# A minibinder for a response regulatory domain

The target is a response regulatory domain-containing protein.

Target sequence: MSSHYRFRPIEILLVEDSPSDANLIQISFKQAKIANNLHWVEDGETALDYLLQQGDYANTPRPDLIVLDLNLPGMDGQEVLTSVKSDPTLKRIPVIVLTTSEDEEDILKSYELNANCYITKPIDIQQFMRMVQLLEEFWLAAVQLPSE

Starting binder: MKIEELREKFRKRFKKAREKLEKSKDKAEKEGNEQEYIIYSFALIILFIIKAYFVSFVEKLLQ

The two are predicted to dock like this:
Amino acid sequence: MSSHYRFRPIEILLVEDSPSDANLIQISFKQAKIANNLHWVEDGETALDYLLQQGDYANTPRPDLIVLDLNLPGMDGQEVLTSVKSDPTLKRIPVIVLTTSEDEEDILKSYELNANCYITKPIDIQQFMRMVQLLEEFWLAAVQLPSE
Amino acid sequence: MKIEELREKFRKRFKKAREKLEKSKDKAEKEGNEQEYIIYSFALIILFIIKAYFVSFVEKLLQ
């Protein structure tokens, strides 16, 4: 019958407090030709409950990838990232960090020690174009880097 | 630069990146190379996150 789903769907946890941004990401992922299950939570406390399989999330699949917005209400996204990377059962899960900080140098420096990839929400048109160009050329080379 | 020129430039670059990554992902899947399949799948995920934020950015410019 179909053999193109031999690999199981990629389980993705999206931590994003903006319903409009989360909806755009959900729509975009439905257009991607990637077998995936996207799970969305709106805050850091819920994200940790999901990741630690506590409460209502006792039977959730372990994510293969976390997409984390640092600008969260309540528990700061940096606290979530720190908690994930210091937990032996979670620290191997790749984390893509989304940031909107105007103090990018300080934030990127802080997060380079603990995140697998940083995506800065672009402030202007040139930043959008630079990110797409870098992704095409640089990420293809970078995805060959070892990750344990 | 006009918004329409920005959209067209982004669309062209997005399409090019997507097609390259999809071809690599499909090849890895056909060959049973799970590590490469996951790597290219993650790259596609990142590419589509960028697209989502581009759409949000353009909507804000249109007020």

All structures and binding effects here are a model's predictions, not measurements.

## The binder's second helix

Trial 1. What does I39D+F42E+L44D+Y53I do to the starting binder?

Result: It ranks far worse, and the model cannot place it reliably. Binder Phe42 and Leu44 originally rest on hydrophobic target residues, including Ile10, Leu65 and Ile34, where burying acids is probably costly. The binder also gives up Tyr53, which reaches target Asp21, Leu98 and Lys121.

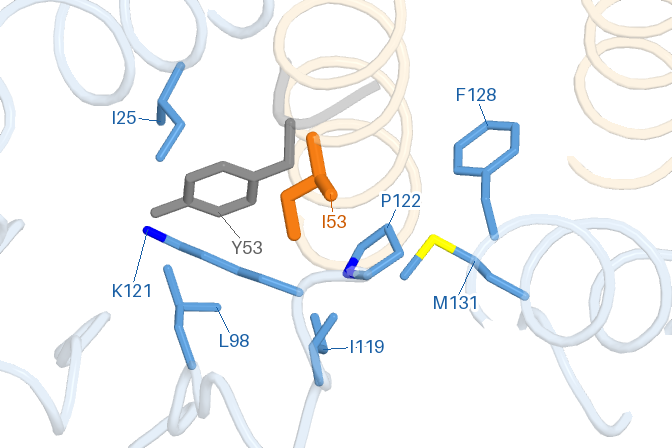
Y53I, with the old side chain gray, the new one orange, and target residues including Leu98 and Lys121 blue. The close-ups each come from a single predicted structure, whose polar contacts are dashed; a bond that most other predictions lack is treated as absent in the text.

Trial 2. How does N33Y+Y37L+S41R fare?

Result: By the model, binding is far less likely, and no dependable pose emerges. Binder Tyr37 originally lies against target Phe7, while binder Ser41 grazes target Ile10 and Ile34. A long, charged arginine may fit poorly beside those isoleucines.

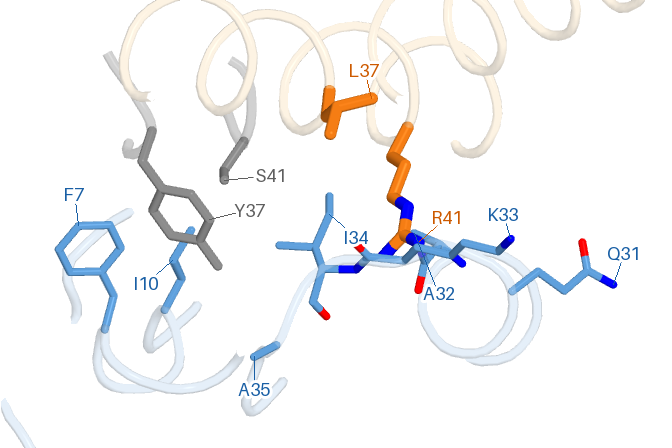
S41R and Y37L laid onto the earlier pose, near target Phe7, Ile10 and Ile34.

## Where both helices meet the target

Trial 3. Does K20H+K25N+I45V change the ranking?

Result: It ranks about the same. Binder position 20 trades a salt bridge with target Glu136 for packing on Trp139, position 25 loses its hydrogen bond to target Lys33, and the shorter Val45 no longer reaches target Ile12. These losses seem tolerable or offset.

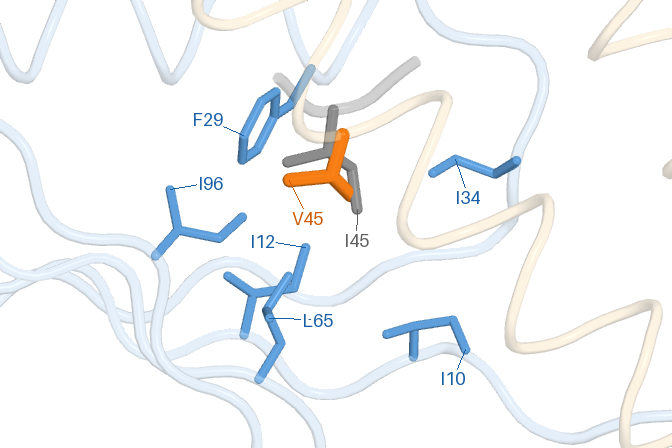
I45V among target Ile12, Phe29 and Leu65.

Trial 4. What follows from F10I+R13W+F42M?

Result: The design ranks worse. Binder Trp13 reaches target Leu135, Glu136 and Trp139 but lacks arginine's hydrogen bond to Gln133. Binder Met42 keeps target Pro94 and releases Ile10 and Leu65. Either loss could matter.

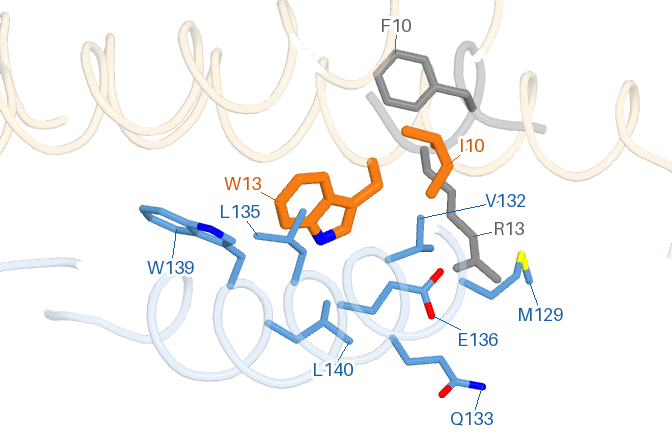
R13W and F10I beside target Val132, Gln133 and Trp139.

Trial 5. Where does K25I+S41I+L47W land?

Result: It is less likely to bind, by the model. Binder Ile41 settles against target Ile10 and Ile34, and binder Trp47 adds target Glu136, but the hydrogen bond to target Lys33 disappears. Trial 3 tolerates losing that bond, so the contacts offer no clear explanation.

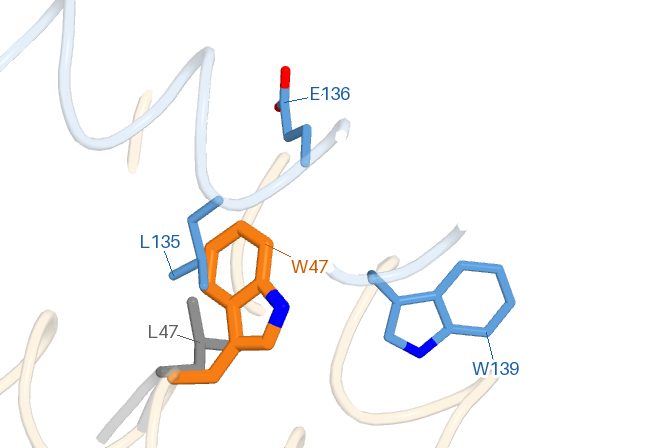
L47W beside target Leu135, Glu136 and Trp139.

Trial 6. And A17V+I39A+F42I?

Result: The ranking is essentially unchanged, and the starting design remains the running best. Binder Ile42 keeps only target Leu65, while binder Val17 gains target Glu136. Binder Ile38 and Ser41 now cover target Ile10, perhaps compensating for the missing ring.

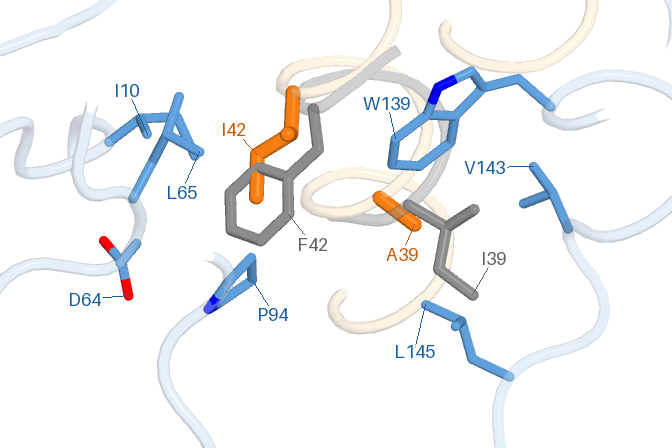
F42I and I39A near target Ile10, Leu65 and Val143.

## Around target Asp64 and Asp21

Trial 7. What happens with I38R+F42Y+S56K?

Result: It ranks better and becomes the running best, carrying all three mutations forward. Binder Ile38 has no steady partner, whereas Arg38 forms a salt bridge with target Asp64. Binder Lys56 forms another with target Asp21, which serine only grazes. Binder Tyr42 keeps a ring on target Ile10 and Leu65. Pairing charges at both ends of the second helix plausibly helps, though no mutation is tested alone.

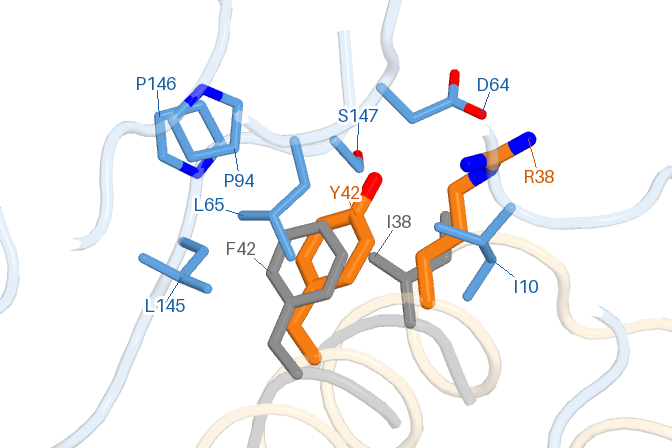
F42Y and I38R with target Ile10, Asp64 and Leu65.

Trial 8. How does F48W+Y53I+F57R compare with this running best?

Result: It ranks worse, and the pose shifts. Binder Trp48 keeps its packing partners, but Ile53 loses target Asp21, Ile25 and Leu98. Binder Arg57 gains a hydrogen bond to the backbone of target Ile123 while leaving Ile125 and Phe128. The rings at 53 and 57 probably cover this largely hydrophobic surface better.

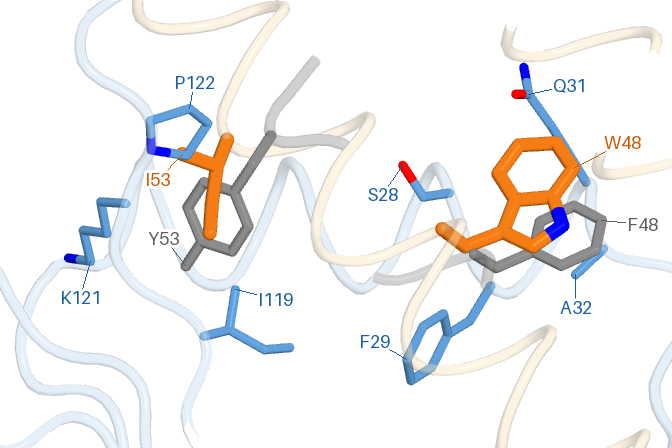
F48W and Y53I with target Phe29, Ala32, Lys121 and Pro122.

## The binder's turn and flanking helices

Trial 9. What comes of K30R+N33I+Y37K+A52V?

Result: The variant ranks far worse and has no trustworthy pose. As in trial 2, binder Asn33 and Tyr37 are both replaced beside target Phe7, so lost aromatic packing is one suspect. Binder Ala52, against target Leu24 and Ile25, changes too, and the effects cannot be separated.

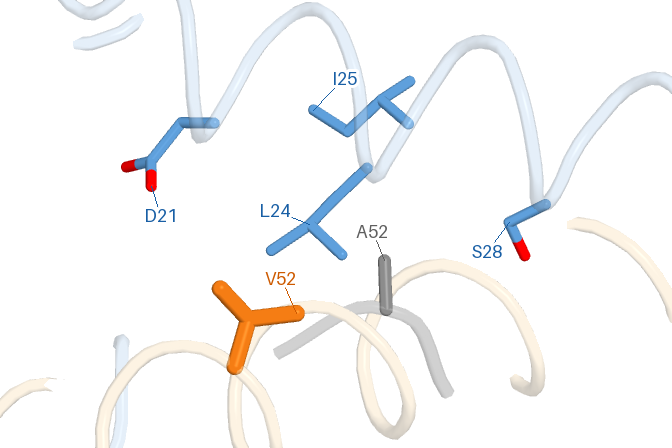
A52V laid onto the earlier pose, near target Leu24, Ile25 and Ser28.

Trial 10. What about R13N+A28E+K30H+L44I?

Result: The model finds binding far less likely. In the running best, binder Arg13 lies along target Val132 and Leu135 and pairs with Glu136. The short Asn13 holds nothing steadily, which may loosen the first helix. The pose shifts, and new contacts with target Tyr5 and Leu145 do not compensate.

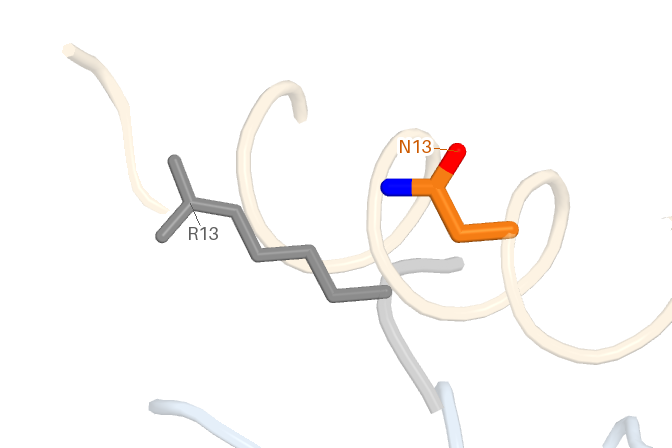
R13N, with the old binder laid onto the new pose and no target residue near enough to draw.

## Along target Leu24 to Ala32 and around Phe128

Trial 11. How does the model judge K9Q+F48Y+A52I+V55L?

Result: It ranks better, and all four mutations enter the running best. Binder Ile52 keeps target Leu24 and Ile25 and extends to Ser28, while binder Tyr48 stays on target Ser28, Phe29 and Ala32. Binder Gln9 and Leu55 make little or no contact. The pose shifts, bringing binder Phe10 and Arg13 onto target Phe128. Fuller packing at 52 or this reseating could explain the gain.

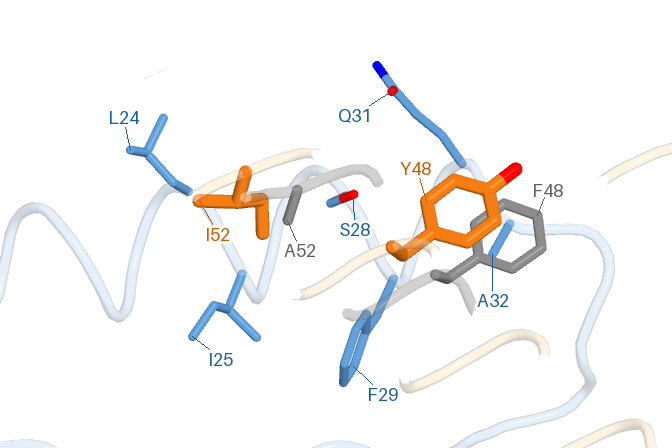
F48Y and A52I along target Leu24, Ile25, Ser28 and Phe29.

Trial 12. What is the effect of F10I+R13K+L44F+I50L?

Result: It ranks far worse. Binder Lys13 keeps arginine's charge but loses its salt bridge to target Glu136 and most of its packing. Binder Leu50 loses target Ile123, and binder Glu29 loses its hydrogen bonds to target Arg6. Several modest losses may be adding up.

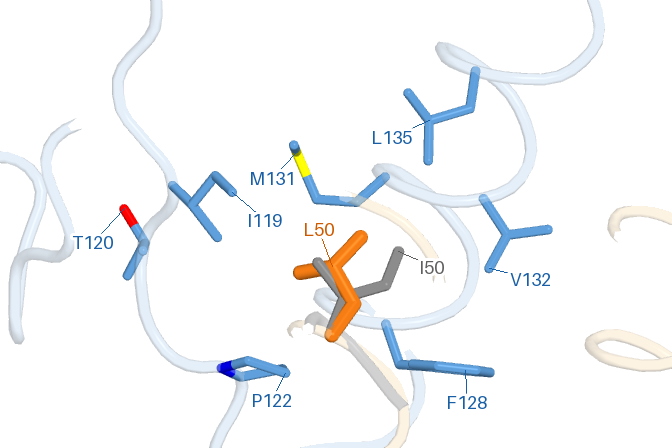
I50L among target Ile119, Phe128 and Met131.

Trial 13. Where does E22D+Y48K+I52W+Y53W rank?

Result: Far worse than the running best. Binder Trp52 reaches target Asp21 and Leu98, previously partners of binder Tyr53, and the pose shifts. Adjacent tryptophans may be too bulky here, despite their many contacts. Binder Lys48 also brings a charge near target Phe29.

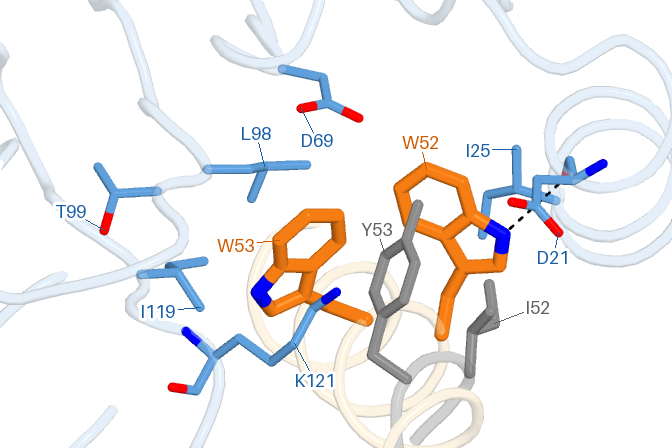
Y53W and I52W with target Asp21, Ile25, Asp69 and Leu98.

Trial 14. What does L6V+Y37M+R38E+Y48I bring?

Result: By the model, it is far less likely to bind. Binder Glu38 cannot form the salt bridge with target Asp64, binder Met37 leaves target Phe7, and binder Ile48 retains only target Phe29. Both the charge reversal and the missing rings are plausible causes.

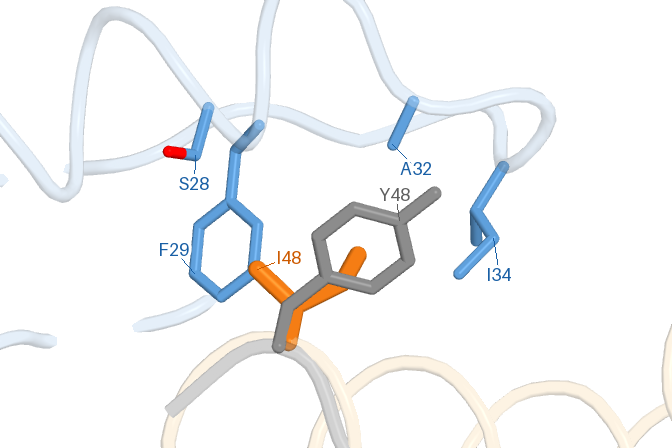
Y48I beside target Ser28, Phe29 and Ala32.

## The hydrophobic center and its rim

Trial 15. Does R13K+A17I+I49L move the prediction?

Result: It ranks about level, so the running best stays. Binder Leu49 keeps target Phe29, Val67 and Ile119 and adds Ile25 and Ile96, while binder Ile17 adds target Val132. Binder Lys13 again lacks the salt bridge, so either this packing compensates or R13K is not the main problem in trial 12.

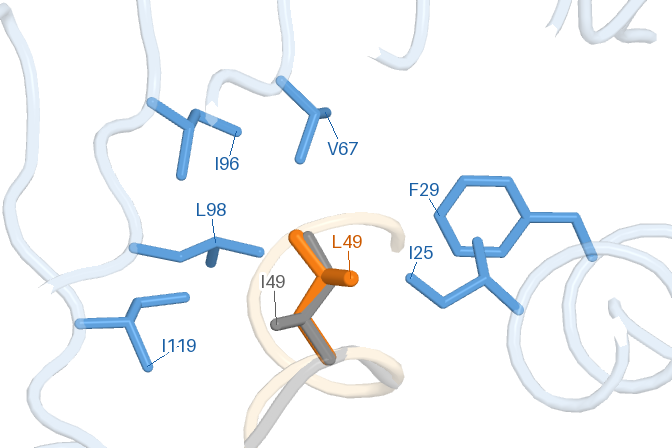
I49L among target Ile25, Phe29, Val67, Ile96 and Ile119.

Trial 16. How about L6N+Q9M+F14V+K56E?

Result: The design ranks far worse. Binder Glu56 puts a negative charge beside target Asp21, probably turning attraction into repulsion. Binder Val14 also touches target Val132 instead of Phe128, so charge may not be the whole story.

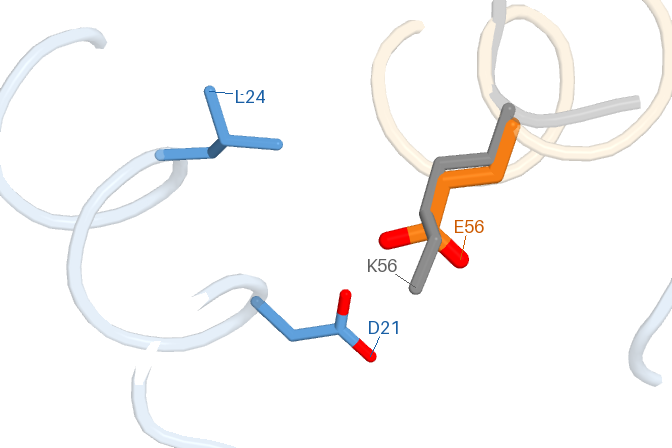
K56E beside target Asp21 and Leu24.

Trial 17. What does the model make of F14L+A28V+Y40D+I49R?

Result: Binding is predicted to be far less likely, with no reliable placement. Binder Ile49 sits among target Phe29, Val67 and Ile119, which offer an arginine no charge partner. Y40D likewise puts a charge where a ring meets target Phe138. Either could disrupt the interface.

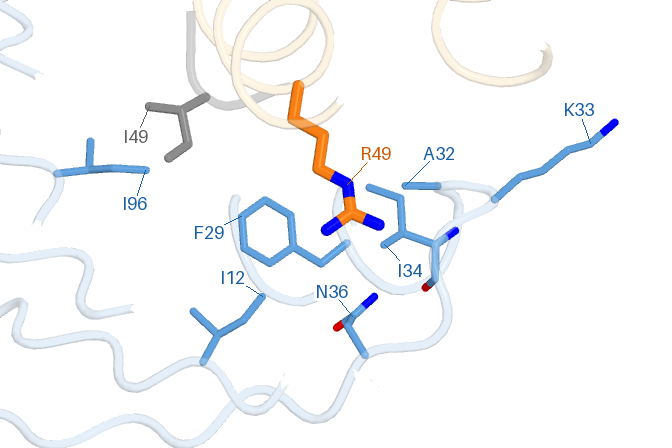
I49R laid onto the earlier pose, near target Ile12, Phe29 and Ile96.

## The whole interface

The overall best is the design from trial 11. It carries K9Q+I38R+F42Y+F48Y+A52I+V55L+S56K and ranks far better than the start.

Final binder: MKIEELREQFRKRFKKAREKLEKSKDKAEKEGNEQEYRIYSYALIILYIIKIYFLKFVEKLLQ

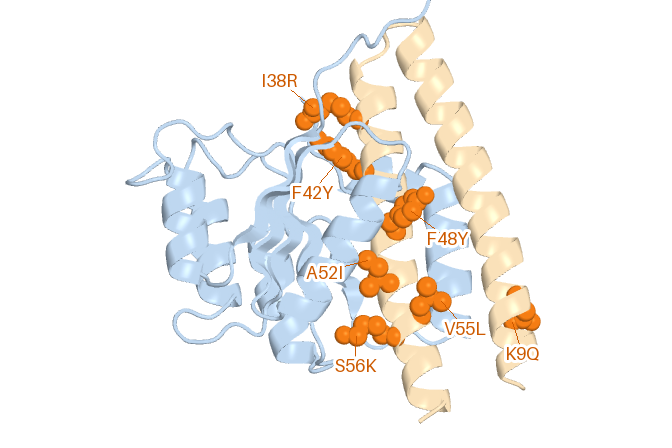
The final complex, with the target pale blue, the binder pale orange, and side chains that differ from the start as orange spheres.

The predictions favor a second helix with a hydrophobic center: binder Ile45, Ile46, Ile49, Ile50 and Ile52 against target Ile25, Phe29, Leu65, Ile96 and Ile119. Aromatic rings at binder positions 37, 42, 48, 53 and 57 extend that surface. Positive side chains at binder 38 and 56 pair with target Asp64 and Asp21, while the first helix sets Phe10, Arg13 and Phe14 on target Phe128, with the arginine also reaching target Glu136.

Some aliphatic replacements at binder 42, 45 and 49 appear tolerated. The predictions disfavor designs with charges at 42, 44 or 49, acids at 38 or 56, paired tryptophans at 52 and 53, or no ring at 37. Because every trial combines mutations, each of these preferences remains an inference.